# Tuning an antibody Fv against a DUF6197 family protein

The target was a DUF6197 family protein from Devosiaceae: MMATVRENLIAAKALIDTPEKWGKGAYEPSPGCFCILGALFEASGRQTAYGAPYDAIERQLPWGNKSGIVKFNDAPETTHADIMALFDRAIAAQVEA

The starting Fv, with its heavy chain (HC) and light chain (LC) each numbered sequentially: VH: EVKLHQSGAELVNPGASVKISCKAPGYTESSRYMEWVKQRPGHGLEWIGEINLDSGGTNYNEKFKDKATFTADTSSNTAYMQLSSLTSDDSAVYYCAKDNFVYWGQGTTVTVSS VL: DIELTQSPSSMYASLGERVTITCKASQDASILLNWFQQKPGKSPKTLIYHTNMLVDGVPSRFSGSGSGQDYSLIISSLEFEDMGIYYCLQLYDDPVTFGGGTKLELK

The predicted pose of the binder on its target:
Amino acid sequence: MMATVRENLIAAKALIDTPEKWGKGAYEPSPGCFCILGALFEASGRQTAYGAPYDAIERQLPWGNKSGIVKFNDAPETTHADIMALFDRAIAAQVEA
Amino acid sequence: EVKLHQSGAELVNPGASVKISCKAPGYTESSRYMEWVKQRPGHGLEWIGEINLDSGGTNYNEKFKDKATFTADTSSNTAYMQLSSLTSDDSAVYYCAKDNFVYWGQGTTVTVSS
Amino acid sequence: DIELTQSPSSMYASLGERVTITCKASQDASILLNWFQQKPGKSPKTLIYHTNMLVDGVPSRFSGSGSGQDYSLIISSLEFEDMGIYYCLQLYDDPVTFGGGTKLELK
């Protein structure tokens, strides 16, 4: 039984649900600290950062750019609250199958 | 392992057009962007541009904006690149790529006869 | 445009040798730098994405490192099947650009 996109997003969000667990500049910039893609990778069982959960996050960004997730995560002005809001929008957009 | 399947080799006359397809089976709601790359023998690789398979939005390398046209069929997860007004400079191998260039197609050789 | 300069342009190495290939970006490319291998007549095969993420199924002797403008691909112990041309690419800013390649040949 495969996890749904929504379930994968929730799991990834939980991995970075406090500012101390979230970081910039690498998938895992310090032990137990992840960027968005690092969290998606970990939530996948360390298989991939790509796929439907990645696409769900990307759809919620205000600009159409293949590198938008990394640029948003790593922008100096991006806060942990911004990251949590992004995940919340992506989760809310999912339709239960 | 290659997960993108491209259409077969093309031998075409100067001034004609050609349309190359790239199908991404197994990705129904995953990465939205399909990238296109040109490789000529003895030359490097050149990014042609990309198409968002969901929105149909395109982004072209300025160098290719008058040469290439991208379209997509989201129901079949297939992207297309049309090359127009072909010249010998267009003879190359063309690749599609997906998921930030993690996956590449097998390539489509286009040969423009002289 | 972000220019990528690979070094060396070609090299000979012995089986079991540690091989390092470098890619220098003309400006900051963040983590958005990939490494791929291409064998004669074959399509590209991505080895490392986003600086240091190993593609599933790629042997663990391959690794990547770097940040900002300086990146490296490392083969810890060269195998016969590693012969080919290695390229970096950046996808931080459009247009996506590629390094000139590094041809790796058996000594």
């Amino acid at each position: 039984m495969m996890a749904t996109v929504r379930e994968n997003l929730i799991a990834a969000k939980a991995l970075i649900d406090t500012p101390e667990k979230w970081g910039k500049g690498a998938y895992e910039p310090s032990p137990g600290c992840f960027c968005i893609l690092g969290a998606l990778f970990e939530a996948s069982g360390r298989q991939t950062a790509y796929g439907a959960p990645y696409d769900a996050i990307e759809r919620q960004l205000p600009w159409g750019n293949k590198s938008g997730i990394v640029k948003f995560n790593d922008a100096p002005e991006t806060t942990h609250a911004d990251i949590m809001a992004l995940f919340d929008r992506a989760i809310a957009a999912q339709v239960e199958a | 392992e290659v997960k993108l399947h491209q259409s077969g080799a093309e031998l075409v006359n100067p001034g004609a057009s050609v349309k190359i397809s790239c199908k991404a089976p197994g990705y129904t709601e995953s990465s939205r962007y399909m990238e296109w790359v040109k490789q000529r023998p003895g030359h490097g690789l050149e990014w042609i541009g990309e198409i968002n398979l969901d929105s149909g939005g395109t982004n072209y390398n300025e160098k290719f904006k008058d040469k290439a046209t991208f379209t997509a069929d989201t129901s079949s997860n297939t992207a297309y690149m049309q090359l127009s007004s072909l010249t010998s400079d267009d003879s190359a191998v063309y690749y599609c790529a997906k998921d930030n260039f993690v996956y590449w197609g097998q390539g489509t050789t286009v040969t423009v006869s002289s | 445009d972000i220019e990528l300069t690979q070094s060396p342009s070609s090299m000979y190495a012995s089986l079991g040798e540690r091989v390092t290939i470098t890619c220098k970006a003309s400006q900051d490319a963040s983590i958005l730098l990939n490494w791929f291998q291409q064998k004669p007549g074959k399509s590209p095969k991505t080895l490392i994405y986003h600086t240091n993420m190993l593609v599933d199924g790629v042997p663990s002797r391959f690794s990547g490192s770097g940040s900002g403008q300086d990146y490296s691909l490392i083969i810890s112990s060269l195998e016969f099947e590693d012969m080919g041309i290695y390229y970096c690419l950046q996808l931080y800013d459009d247009p996506v650009t590629f390094g000139g390649g590094t041809k790796l040949e058996l000594k």

All structures and binding effects described here were predicted by computation, and none was measured.

## Both chains around target K66 and Y27

The first candidate combined HC Y33H, LC L32N and LC Y49R, and predicted binding was far weaker. HC Y33 had touched target E58, N65 and K66, LC L32 had met target S67 and V70, and LC Y49 had rested against target Y50. With three more polar side chains, the complex could not be modelled reliably, and no single mutation could be blamed. The starting design remained the current lead.

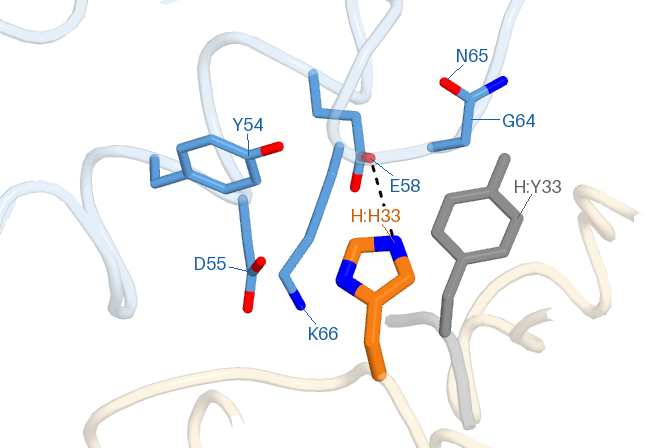
HC Y33H near target E58, N65 and K66, with the old side chain gray, the new one orange and target residues blue. These views use one predicted model apiece and draw its polar contacts as dashes; the discussion ignores those that don't recur across predictions.

HC E50Y, HC D54V and LC Y49V together were also expected to hurt badly. The two acids had formed salt bridges, HC E50 with target K66 and HC D54 with target R59. Neutral replacements could not supply those charges, though their effect was inseparable from that of shrinking LC Y49. No dependable binding geometry emerged.

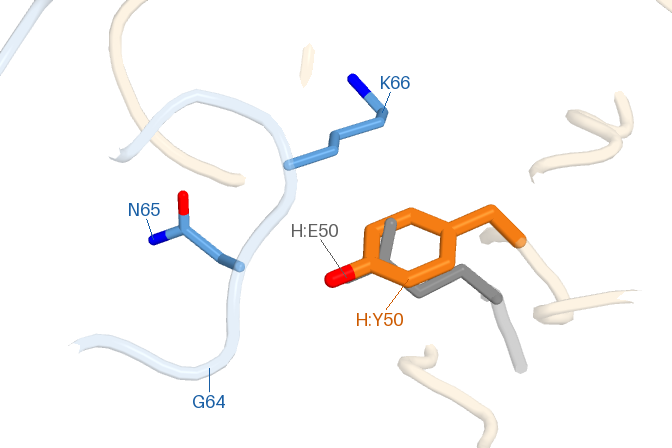
HC E50Y near target G64, N65 and K66.

LC I31Y, in CDR-L1, left predicted binding about the same. Isoleucine had touched target Y27 and V70, and the larger ring also reached target G25 and A26. Covering more surface brought no clear benefit, and the current lead stood.

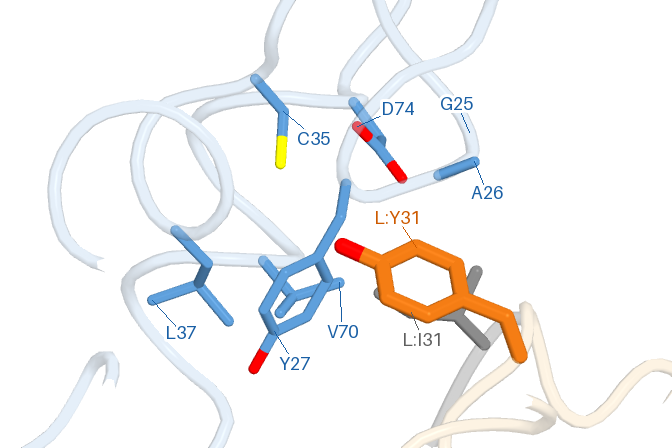
LC I31Y near target G25, A26, Y27 and V70.

With LC Y49K alone, predicted binding was much weaker. A flexible, charged side chain replaced the framework ring lying against target Y50, and the Fv no longer had a convincing placement. This suggested that a residue outside the CDRs could be central to recognition.

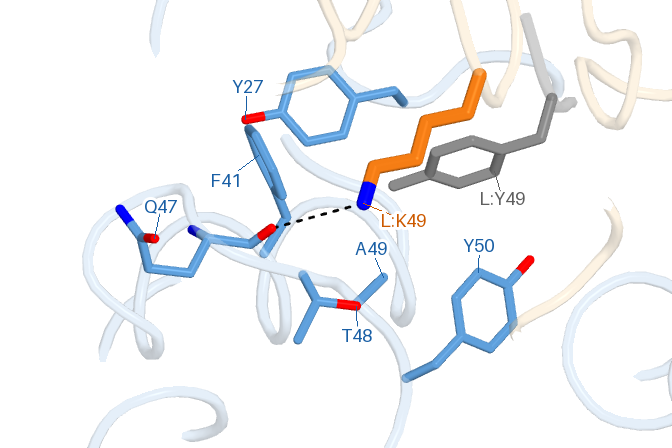
LC Y49K near target T48, A49 and Y50.

The CDR-L1 mutation LC L33V was expected to hurt. Neither side chain touched the target consistently, yet LC I31 lost target V70 and HC Y33 lost target E58. The leucine may have supported the loop from within, so that shortening it shifted the interface indirectly.

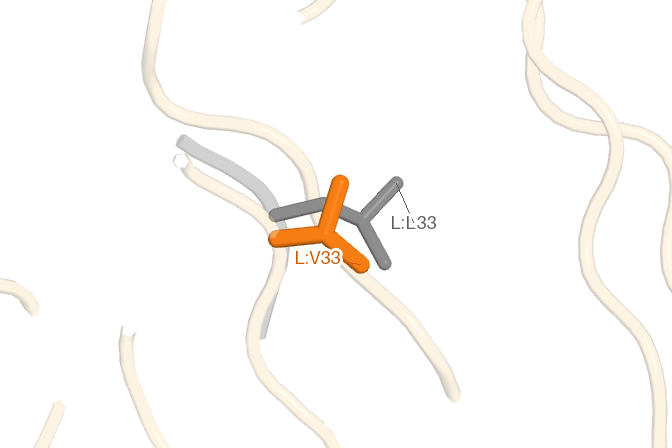
LC L33V, with no target residue close enough to draw.

## The HC loops and target R59, K66 and Y50

HC D54Y, in CDR-H2, weakened predicted binding. The salt bridge to target R59 gave way to a glancing touch. HC Y33 gained a hydrogen bond to the backbone of target G64 and LC I31 reached target A26, but these apparently did not repay the lost charge pair.

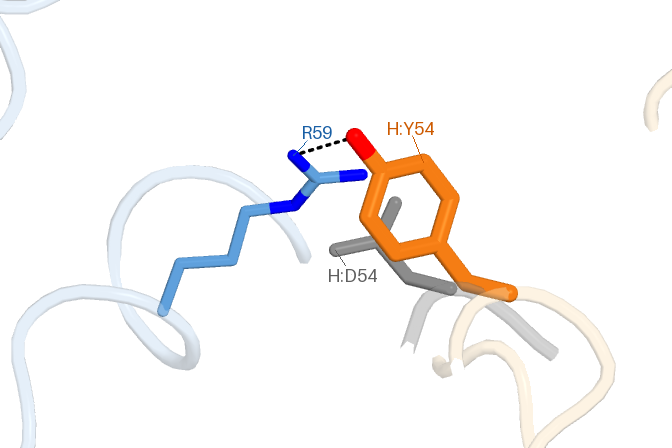
HC D54Y beside target R59.

Predicted binding became far weaker with HC E50G. Glutamate had both lain against target K66 and paired with its charge, whereas glycine made no lasting contact. Elsewhere, HC N100 gained a hydrogen bond to target Y54 and LC I31 lost target V70. Depriving the lysine of an acidic partner was the likeliest cause.

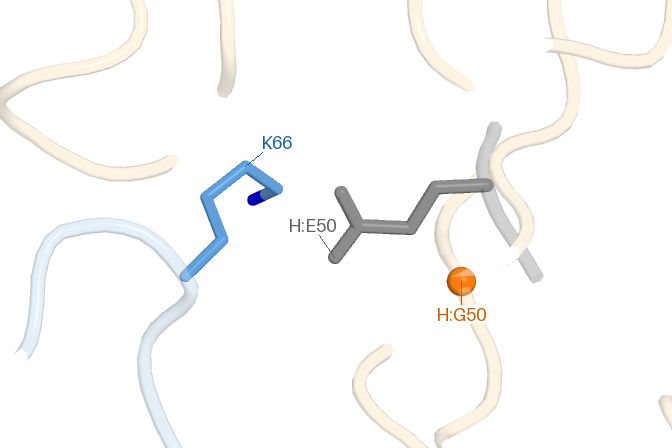
HC E50G beside target K66.

HC E29P made essentially no difference to predicted binding. This CDR-H1 position grazed target A52 before and target D55 afterwards, so little seemed to depend on it. The starting design was still the current lead.

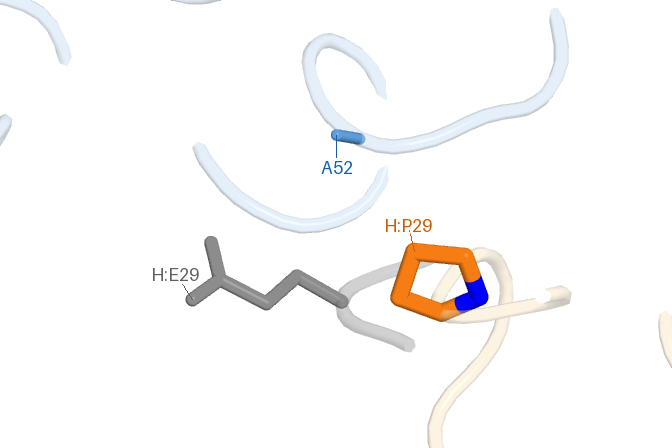
HC E29P near target A52.

HC D99N, in CDR-H3, strengthened predicted binding and became the current lead. Both side chains sat against target Y50, and LC H50 actually lost its hydrogen bond to that tyrosine, so the contacts did not explain the gain. One possibility was that a neutral amide cost less to bury beside an aromatic ring than a charged carboxylate.

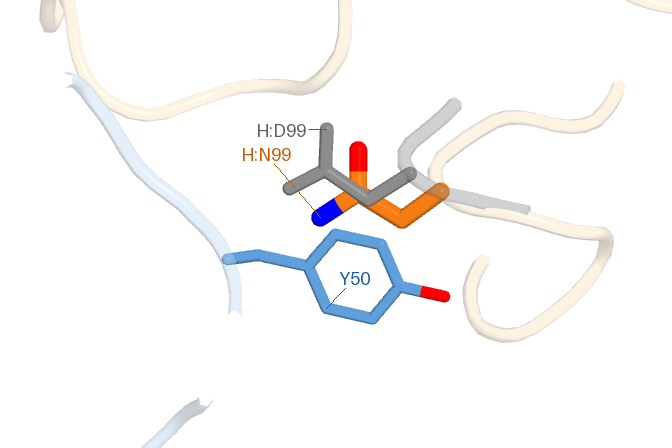
HC D99N beside target Y50.

On that background, HC E50D was expected to be about neutral and was not kept. The shorter acid gave up packing against target K66 but preserved the salt bridge, and HC E35 formed another to the same lysine. Set beside the glycine result, this suggested that charge mattered more here than length.

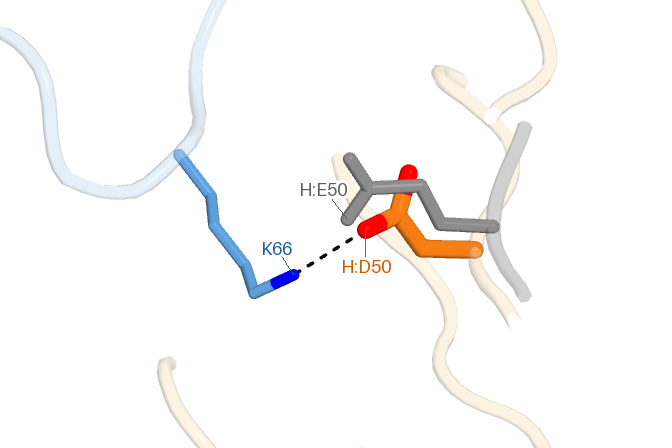
HC E50D beside target K66.

## The LC surface facing target Y27, Y50 and K71

LC L32F made predicted binding far weaker. Leucine had fitted against target S67 and V70, but phenylalanine yielded no trustworthy model of the complex. The rigid ring was plausibly too bulky for this site, although neighbouring LC position 31 had accepted one.

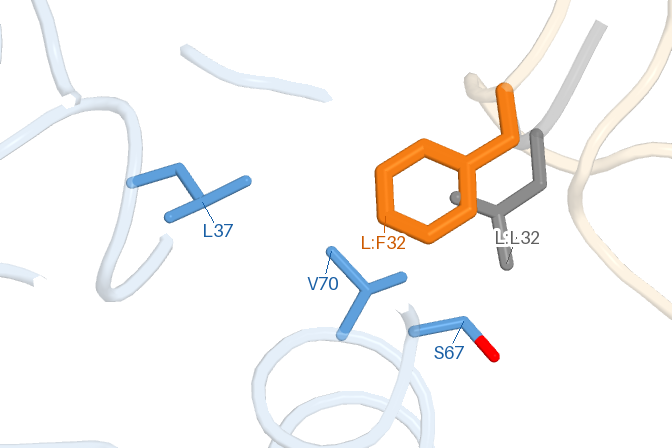
LC L32F near target L37, S67 and V70.

In CDR-L2, LC H50M was expected to hurt greatly. Histidine had both touched and hydrogen-bonded to target Y27, while methionine met target L37 instead. HC N100 also traded its hydrogen bonds to target Y50 and K66 for one to target Y54. A purely hydrophobic contact seemed a poor substitute for the polar ring.

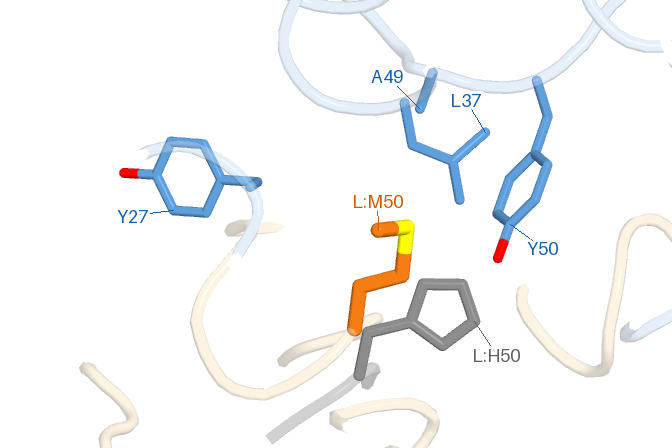
LC H50M near target Y27 and L37.

The next candidate carried LC Y49H, LC Y92F and LC D93E, and its predicted binding was much weaker. LC F92 preserved the packing and backbone hydrogen bond to target K71, neither of which needed a hydroxyl. LC E93, however, lost the salt bridge to that lysine despite keeping its charge. LC H49 settled against target Y50, and LC H50 lost its hydrogen bond to target Y27. The damage could not be assigned to any one mutation.

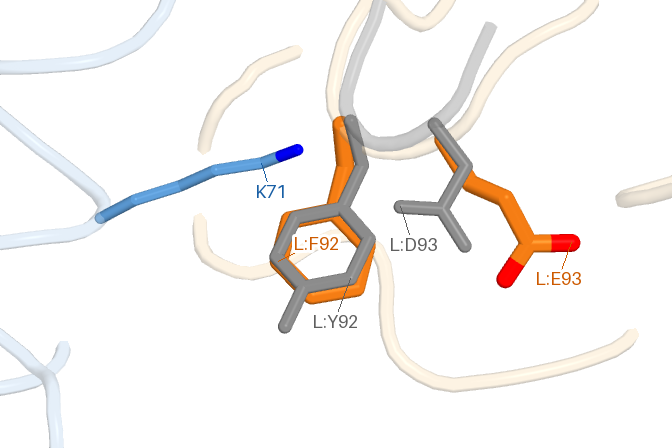
LC Y92F and LC D93E beside target K71.

LC Y49I on its own weakened predicted binding sharply. In the current lead the tyrosine only brushed target Y27 and Y50, and isoleucine did pack against the latter, so local contacts gave no explanation. Farther away, HC N100 lost its bond to the backbone of target K66 and LC I31 lost target V70, hinting that the tyrosine helped orient the whole Fv.

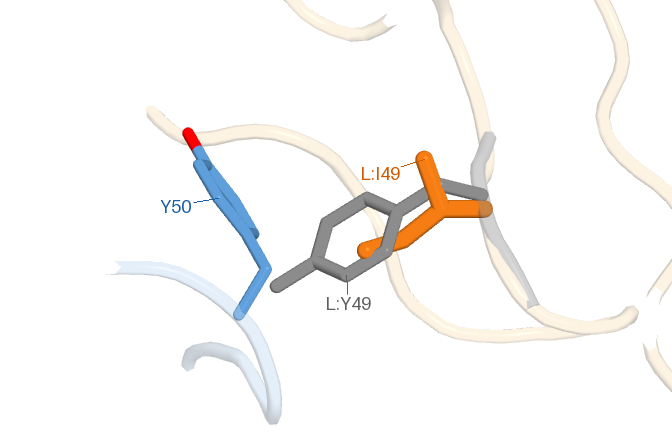
LC Y49I near target Y50, with the old binder laid onto the new pose.

## The CDRs around target Y27, Y50 and D55

Together, HC N100L, LC I31Y and LC M53K gave stronger predicted binding, and all three entered the current lead. HC L100 gave up the asparagine's hydrogen bonds and lay against target Y50 and Y54, a natural setting for a hydrophobic side chain. LC Y31 added target A26, while LC K53 kept methionine's contacts with target Y27 and F41. HC V102 and HC Y103 also engaged target Y50. LC I31Y had been neutral alone on the starting design, but the source of this gain remained unresolved.

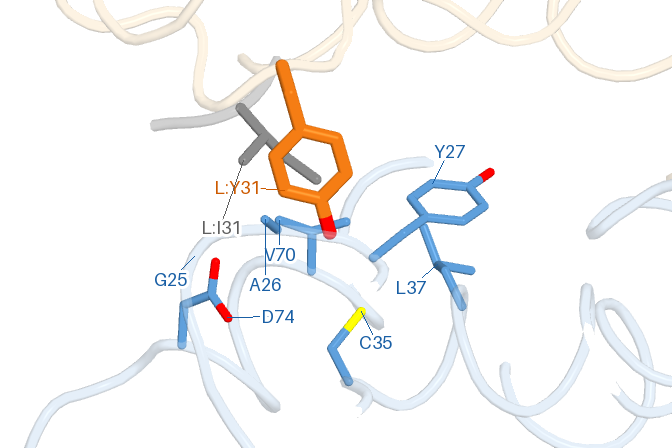
LC I31Y near target G25, A26, Y27 and V70.

HC S31G was expected to help and was carried forward. Serine had only skimmed target D55, whereas glycine hydrogen-bonded to it through the backbone. HC S30 also came to rest on target G51, and HC Y103 on target Y50. Glycine's small size and flexibility may have let CDR-H1 approach the target helix more closely.

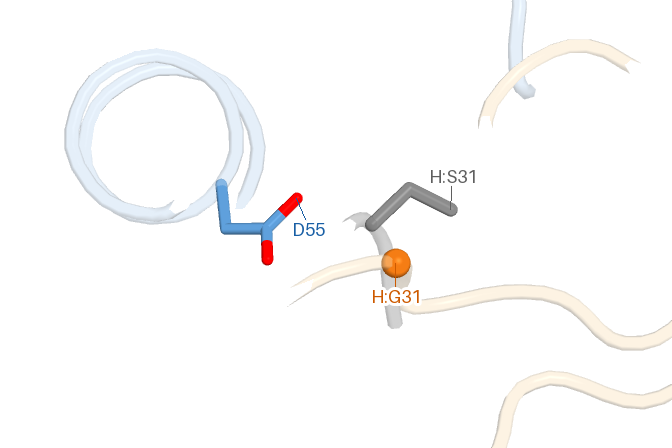
HC S31G beside target D55.

Predicted binding held about level with HC E29S, which was not adopted. Glutamate's faint contacts with target A52 and D55 disappeared, as did the contact of HC Y33 with target G64. As with proline earlier, the position appeared tolerant.

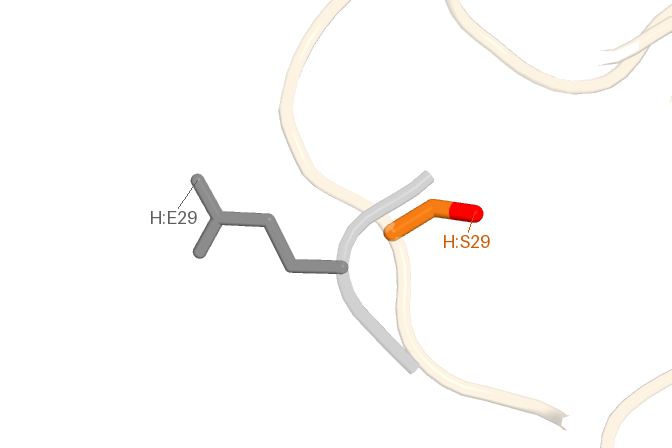
HC E29S, with no target residue near enough to show.

HC Y103V, in CDR-H3, was expected neither to help nor to hurt, and the tyrosine stayed. Valine lost both the hydrogen bond and the packing with target Y50, so the contacts alone would have suggested a cost. Perhaps the other residues around that ring were sufficient.

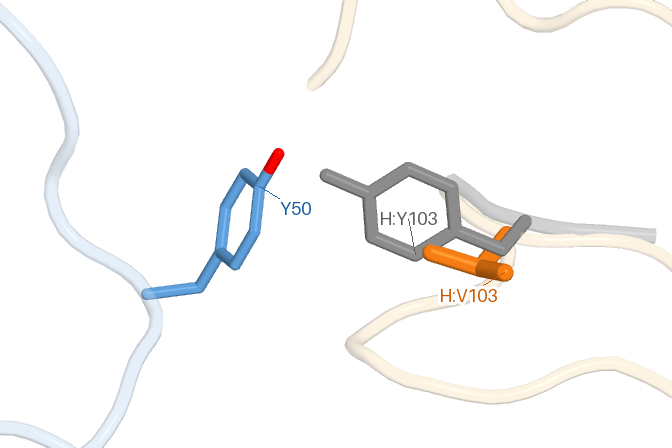
HC Y103V near target Y50.

## The whole interface

The best design carried HC S31G, HC D99N, HC N100L, LC I31Y and LC M53K. Its interface was modelled with confidence, and its predicted binding was far stronger than at the start.

Its sequence was: VH: EVKLHQSGAELVNPGASVKISCKAPGYTESGRYMEWVKQRPGHGLEWIGEINLDSGGTNYNEKFKDKATFTADTSSNTAYMQLSSLTSDDSAVYYCAKNLFVYWGQGTTVTVSS VL: DIELTQSPSSMYASLGERVTITCKASQDASYLLNWFQQKPGKSPKTLIYHTNKLVDGVPSRFSGSGSGQDYSLIISSLEFEDMGIYYCLQLYDDPVTFGGGTKLELK

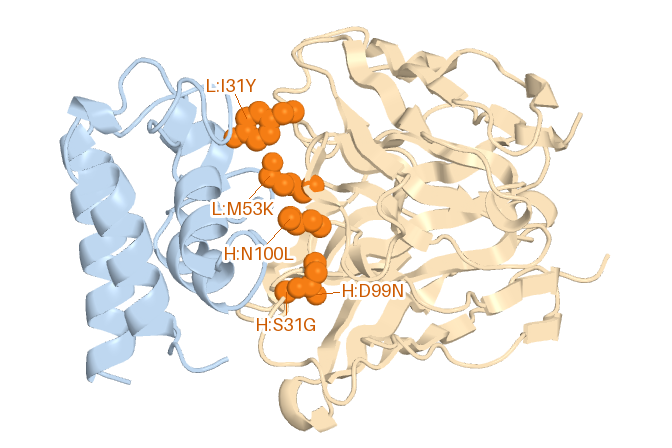
The final complex, with the target pale blue, the binder pale orange and side chains that differ from the start as orange spheres.

The predictions favored acids opposite the target's basic residues: glutamate or aspartate at HC 50 for target K66, and aspartate at HC 54 for target R59. LC D93 and LC D94 paired with target K71 and K66 respectively, though neither was tested alone. Around target Y50 and Y54, they favored uncharged side chains, with asparagine at HC 99 and, as part of a combination, leucine at HC 100. Glycine at HC 31 suited the approach to target D55.

On the light chain, the predictions favored keeping tyrosine at LC 49, a hydrogen-bonding histidine at LC 50 and leucines at LC 32 and 33. HC 29, HC 103 and LC 31 tolerated the replacements tried. The mutations to avoid, by these predictions, were those that removed the charge at HC 50 or 54, enlarged LC 32, shortened LC 33 or replaced the rings at LC 49 and 50.